# A nanobody against a Myxococcia peptidase A2 domain protein

The target is a peptidase A2 domain-containing protein from Myxococcia, possibly one domain of it: MDRPDEKPVAATVTAFDPSADLIYLVAELSGPLGAQKYRFVLDTACAETLITPESVDKLGYSARHGDSITAVTTALDREPGYRLRVSRFEALGYAVTDFRVHVHDLPEESGIDGLIGLNFLRAFNYEIRSKEGRILVSRA

The starting binder is a nanobody of 116 residues: QVQLVESGGGLVQPGGRLRLSCAASGFHFPIYDMQWYRQSPGTERELVAAIKGLIGKTDYGDSVKGRFTISRDNAKTTVYLEMNSLKPEDTATYYCSAKFKDREYWGRGTQVTVSS

This is the structural model for those sequences.
Amino acid sequence: MDRPDEKPVAATVTAFDPSADLIYLVAELSGPLGAQKYRFVLDTACAETLITPESVDKLGYSARHGDSITAVTTALDREPGYRLRVSRFEALGYAVTDFRVHVHDLPEESGIDGLIGLNFLRAFNYEIRSKEGRILVSRA
Amino acid sequence: QVQLVESGGGLVQPGGRLRLSCAASGFHFPIYDMQWYRQSPGTERELVAAIKGLIGKTDYGDSVKGRFTISRDNAKTTVYLEMNSLKPEDTATYYCSAKFKDREYWGRGTQVTVSS
């Protein structure tokens, strides 16, 4: 029995500039001082979601909210910064509460505040329509 | 645990081609500048090619321009060196490195020998 059914429509659609070198997205994060929108790059090659110290500072977070000090004892020359859980992280039409991010510098010339990594993306099925500049996301 | 593992080296005749790969893990690969260096016994380590994180601007040592091409695949966390028109003076151990600000990681290297 081989009847192809029409694929279900994705739950959300997010636009991006199809002519840009990277996929730039807006993410909204929440903290003690409220919510802020940030410019992120979608990056399936990072295991973690990164955000700059300046960005989380605007939300009212600091290194004292961090929870990853014990990981430093085995890799002193590893990635700098600290990890924390933001109260809400929203991107691609979905929001996650108590979401872990790595507070880390980014290249100065990048013009972005963070990278959306696999710890966010693993919860979703997504399709990138490069010619249309659209990302379709559905909950897996 | 940061790892950089080079592969693709070997023995090749003058005028031949090789493709080196460097598989990376344990760091935020897309933001790191990636480089290939080479070193022959008794010489200083020499920059061969570099590719910047994110946008991917490339740069090359004068002796390899037009013959070698660096590239990266962020989805596979891998950097490549396509080597064409190989010469005996390209014989060296080739090292992959990753750099971001004051951080620098190195692979163990892969041997390339160009000889008849």

Numbering runs sequentially along each chain rather than by an antibody scheme. All structures and binding effects here are computed, and none has been tested experimentally.

The site consists mostly of target loops, around Asp43, from Ala75 to Pro80 and from His104 to Ile112, with Leu50 and Leu115 on strands. The nanobody meets it with all three binding loops, CDR1, CDR2 and CDR3. Each mutant is made from, and compared with, the best design so far, called the parent.

## CDR1 and CDR2 at target Pro107

The modeled complex suggests that Ile31→Thr greatly loosens binding. In the parent, this CDR1 isoleucine rests against target Leu106 and Pro107. The mutant cannot be placed reliably, but a smaller, polar side chain probably suits this nonpolar patch poorly.

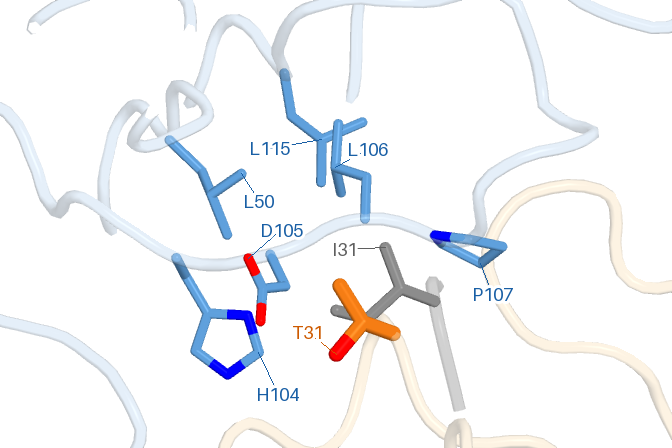
Ile31→Thr near target Leu106 and Pro107, with the old side chain gray, the new one orange and target residues blue. Dashes in these pictures mark polar contacts in a single prediction; only those that persist from model to model count as bonds in the text.

For the Leu54→Tyr mutant, predicted affinity falls steeply. Leu54, in CDR2, also leans on target Pro107. Tyrosine's ring and hydroxyl may be hard to accommodate there, though the model gives no dependable arrangement to inspect.

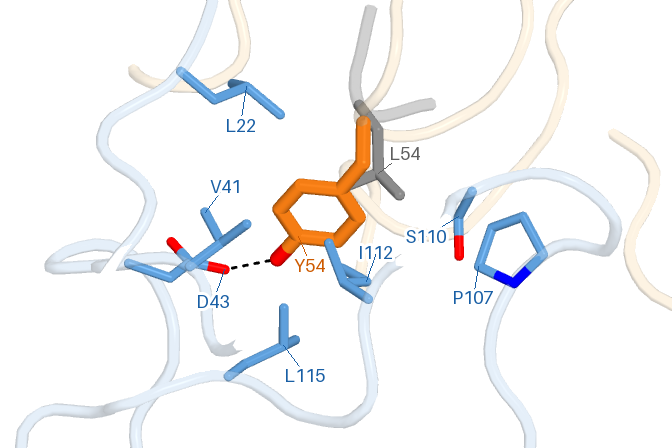
Leu54→Tyr near target Leu22, Pro107 and Ile112.

## CDR3 along the target loops

Introduced together, Phe100→Gly and Tyr105→Trp are a predicted setback. Binder Phe100 lies along target His104 through Pro107, while binder Tyr105 only grazes target Asp77 and Arg78. Glycine removes a large packing surface, but with two mutations and an uncertain complex, the cause stays open.

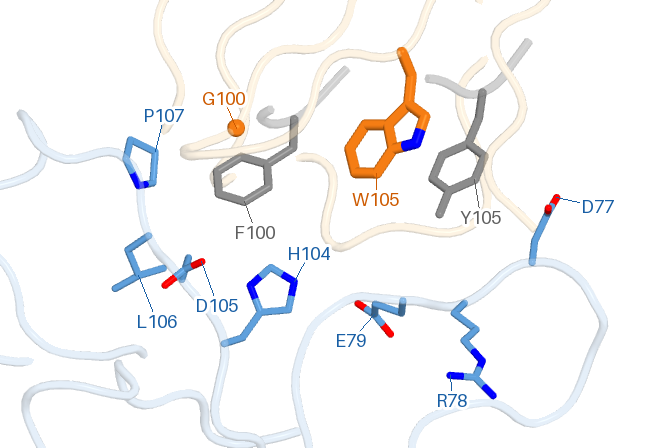
Phe100→Gly and Tyr105→Trp with target Asp77 to Glu79 and His104 to Pro107.

Modeling suggests that Phe100→Leu with Lys101→Arg tightens binding. Leucine keeps only the contact with target Pro107. Arginine, like lysine, lies against target Asp105, but it also reaches Glu108 and hydrogen-bonds to the backbone of Leu106. Its long, positive side chain plausibly suits this acidic loop, although neither mutation is tested alone. In CDR1, Phe27 replaces His28 against target Glu79, and Pro30 leaves target Asp43. This double mutant becomes the parent.

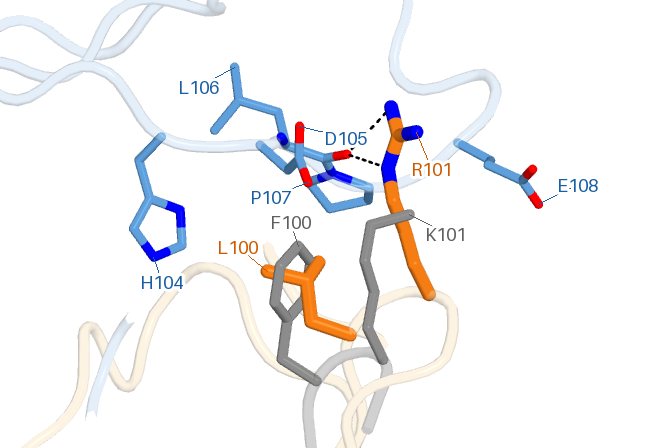
Phe100→Leu and Lys101→Arg beside target His104 to Glu108.

For the mutant combining Leu100→Phe and Arg103→Val, computed affinity drops. Phenylalanine recovers its broad contact with target His104 through Pro107, but valine loses Arg103's hold on target Pro80. Binder Arg101 also loses its backbone hydrogen bond. Either mutation could be responsible.

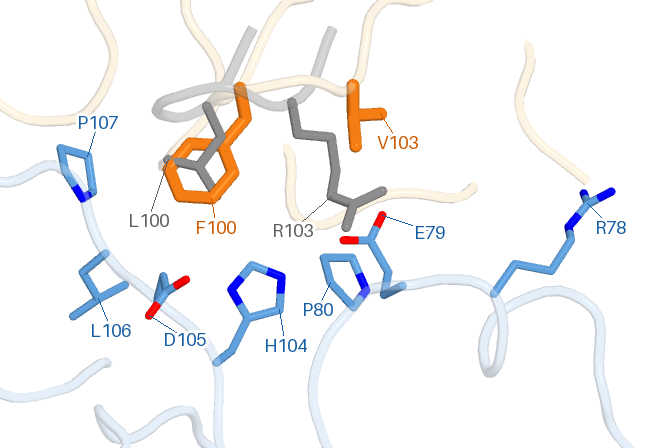
Leu100→Phe and Arg103→Val with target Pro80 and His104 to Pro107.

## The hydrophobic patch and target Pro80

In this binder, Leu54→Phe is expected to impair binding. The ring keeps target Pro107 and adds Leu22, Ser110, Ile112 and Leu115, a largely hydrophobic set. Meanwhile, binder His28 loses its hydrogen bond and packing with target His102. One reading is that fitting the ring shifts CDR1, so more local contact need not mean a better interface.

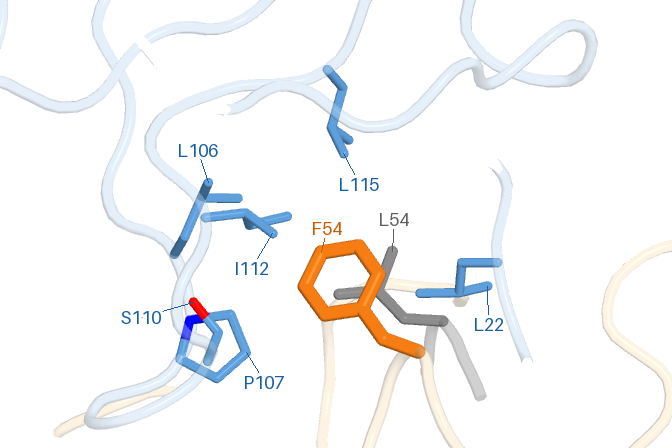
Leu54→Phe among target Leu22, Pro107, Ser110, Ile112 and Leu115.

The model suggests that Leu54→Ile with Leu100→Met weakens binding. Both retain target Pro107, with isoleucine adding Ile112 and methionine adding Leu106. Binder Ile31 gains target Leu50, while binder His28 leaves target His104. These modest shifts do not clearly explain the result.

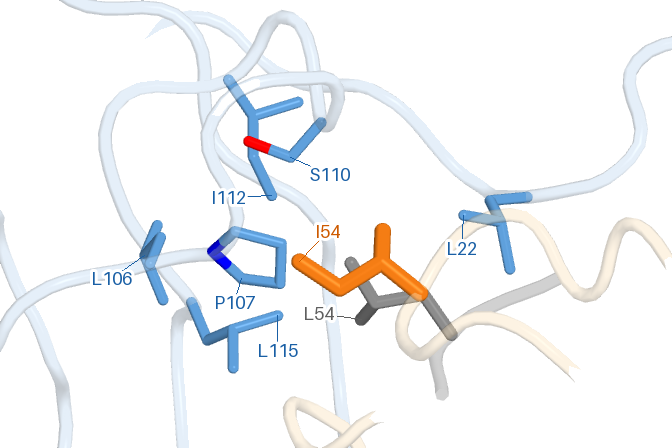
Leu54→Ile near target Pro107, Ile112 and Leu115.

For Arg103→Phe, predicted affinity declines. The ring sits against target Pro80, as arginine does, and binder Tyr105 gains a hydrogen bond to the backbone of target Arg78. However, binder Phe27 and Tyr32 both lose target Glu79. Removing a positive charge from this acidic neighborhood may be costly, which would also fit the earlier valine mutant.

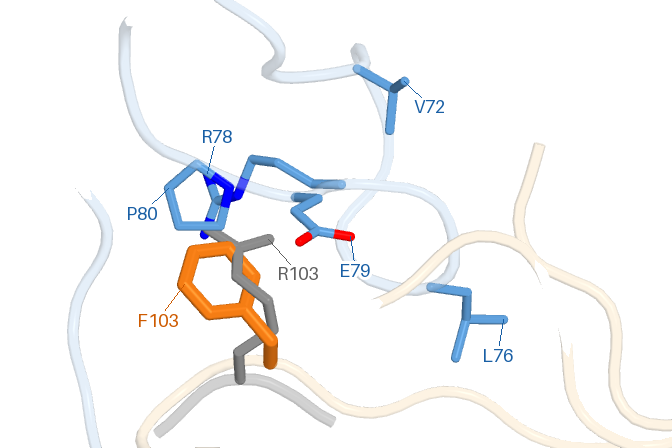
Arg103→Phe near target Arg78, Glu79 and Pro80.

Placed in CDR2, Leu54→Trp is a major predicted setback. Leucine's contact with target Pro107 gives way to a complex that cannot be modeled with confidence. Together with tyrosine and phenylalanine, this suggests that aromatic rings fit the position poorly.

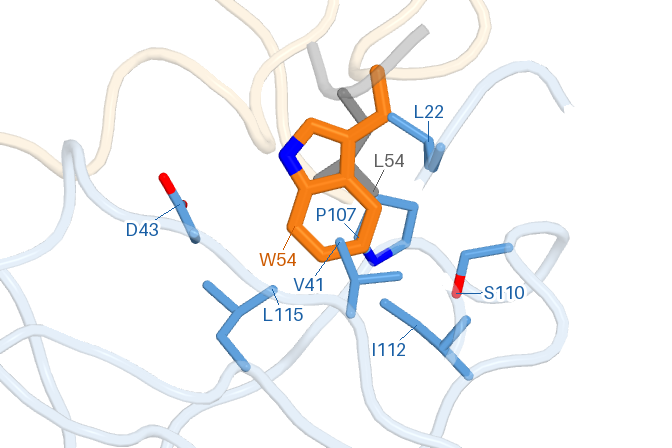
Leu54→Trp near target Leu22, Pro107, Ile112 and Leu115.

## CDR1 around target Glu79, and neighboring CDR2

The modeled complex indicates that His28→Arg loosens binding. Histidine touches target Leu50, His102 and His104 and hydrogen-bonds to His102. Arginine keeps the contacts with both histidines and forms salt bridges to target Glu48 and Glu79, but it leaves Leu50 and approaches the positive target Arg83. Repulsion and lost nonpolar packing may outweigh the new charge pairs.

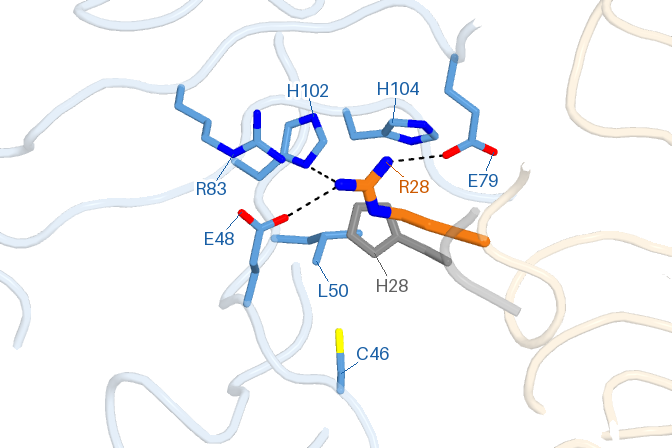
His28→Arg among target Glu48, Leu50, Glu79, Arg83 and His102.

For the Leu54→Val mutant, expected affinity falls. No reliable arrangement emerges, but valine is shorter and branches closer to the backbone, so it may not meet target Pro107 as leucine does. Less bulk alone does not appear to be what this position needs.

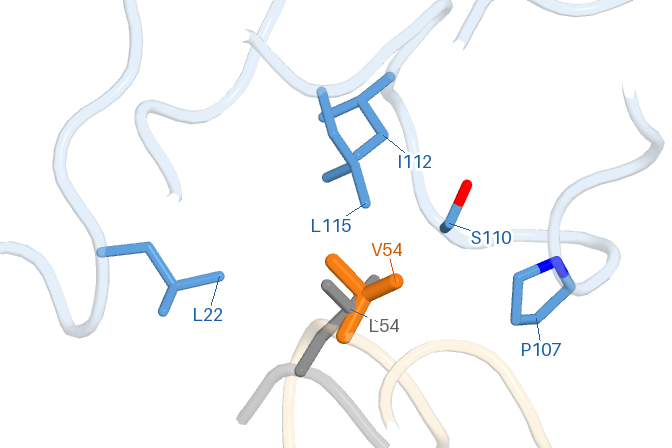
Leu54→Val near target Pro107 and Ile112.

Introduced into CDR1, Tyr32→Leu is predicted to harm binding severely. Tyrosine both lies against target Glu79 and hydrogen-bonds to it. The mutant's placement is uncertain, but leucine has neither the ring nor the hydroxyl, so the loss of this pairing is a likely cause.

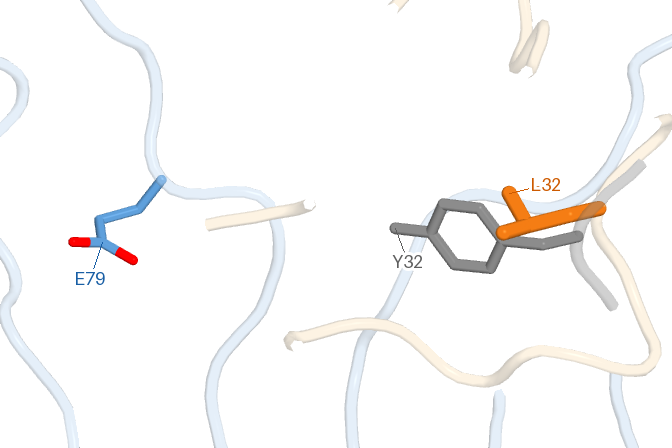
Tyr32→Leu beside target Glu79.

Modeling suggests that Ile31→Ala with Leu54→Val sharply weakens binding. In this parent, Ile31 contacts target Leu106 and Leu115, and Leu54 contacts target Pro107. The mutant has no trustworthy modeled position. Since valine alone costs less, trimming residue 31 probably adds to the damage, consistent with the threonine result.

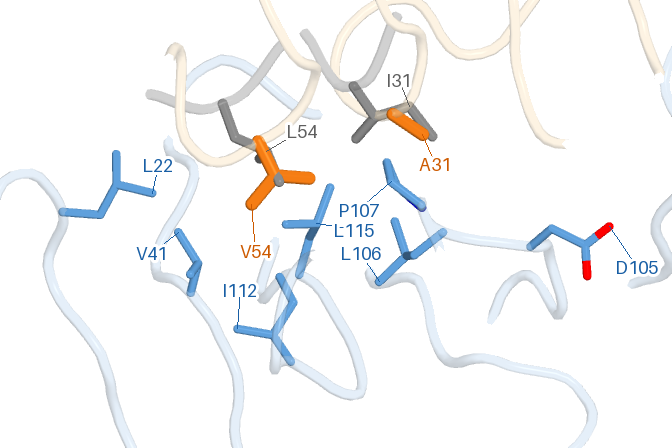
Ile31→Ala and Leu54→Val near target Leu106, Pro107 and Leu115.

For His28→Pro, predicted affinity rises. Proline gives up the hydrogen bond to target His102, yet still touches Leu50, His102 and His104 and adds Glu79. Elsewhere, binder Pro30 meets target Cys46, Leu54 reaches target Leu115, and Arg103 forms a salt bridge with target Asp105. Unlike arginine, the compact, uncharged ring preserves the Leu50 contact, and it may also steady CDR1. This mutant becomes the parent.

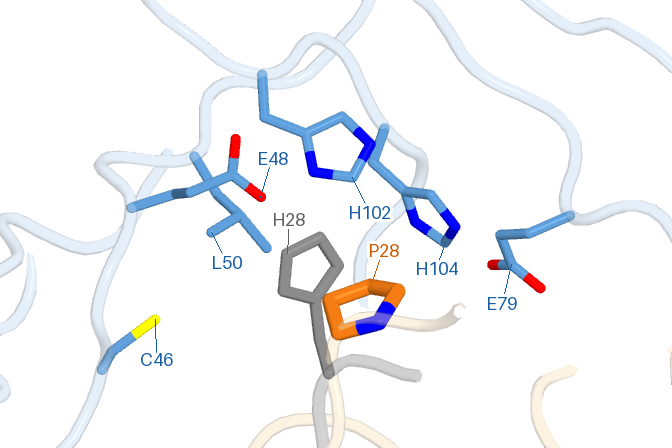
His28→Pro among target Leu50, Glu79, His102 and His104.

Introduced into this binder, Pro30→Leu is a large predicted improvement. The position trades contact with target Cys46 for contact with Asp43. Binder Leu54 moves from target Leu115 to Leu22, which binder Ile55 releases, and Pro28 leaves target His104. These exchanges hardly explain so large a gain, though replacing proline may let the loop settle more favorably. The mutation is kept.

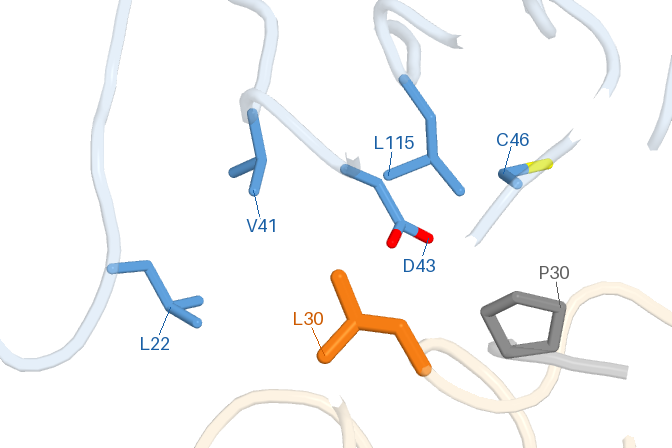
Pro30→Leu near target Leu22, Asp43 and Cys46.

## The whole interface

The best design carries His28→Pro, Pro30→Leu, Phe100→Leu and Lys101→Arg. It is predicted to bind far better than the starting nanobody, and its interface is modeled with confidence.

Its sequence is: QVQLVESGGGLVQPGGRLRLSCAASGFPFLIYDMQWYRQSPGTERELVAAIKGLIGKTDYGDSVKGRFTISRDNAKTTVYLEMNSLKPEDTATYYCSAKLRDREYWGRGTQVTVSS

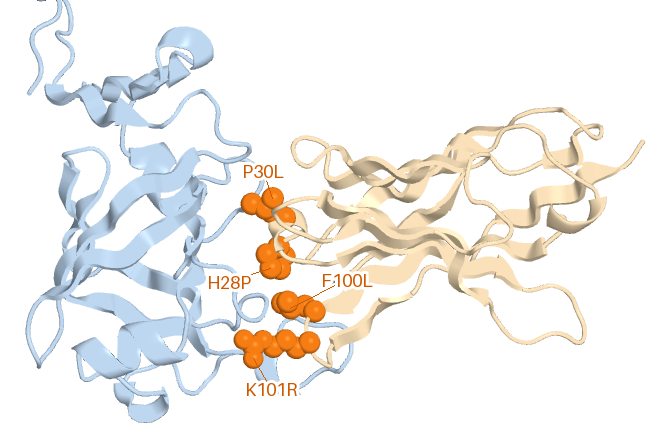
The final complex, with the target pale blue, the binder pale orange and side chains that differ from the start shown as orange spheres.

The predictions favor aliphatic side chains of the right shape over the target's hydrophobic patch. Binder Ile31 covers target Leu106, Pro107 and Leu115, while Leu54 covers target Leu22, Pro107 and Ile112. Leu100 also meets Pro107, though its advantage appears only alongside Arg101.

Around target Glu79, the models favor aromatic residues that can hydrogen-bond. Binder Tyr32 has the clearest support, and Tyr105 makes a similar contact in the final complex, where Phe27 adds packing. CDR1 does best with a compact proline at 28, against target Leu50, and leucine at 30, against target Asp43. In CDR3, the favored design has arginines at 101 and 103, which hydrogen-bond to the target backbone at Leu106 and Leu76, respectively.

The predictions argue against smaller or polar residues at binder position 31, aromatic rings or valine at 54, leucine at 32, arginine at 28 and hydrophobic replacements at 103. Added contacts or salt bridges deserve caution whenever they come at the expense of existing ones.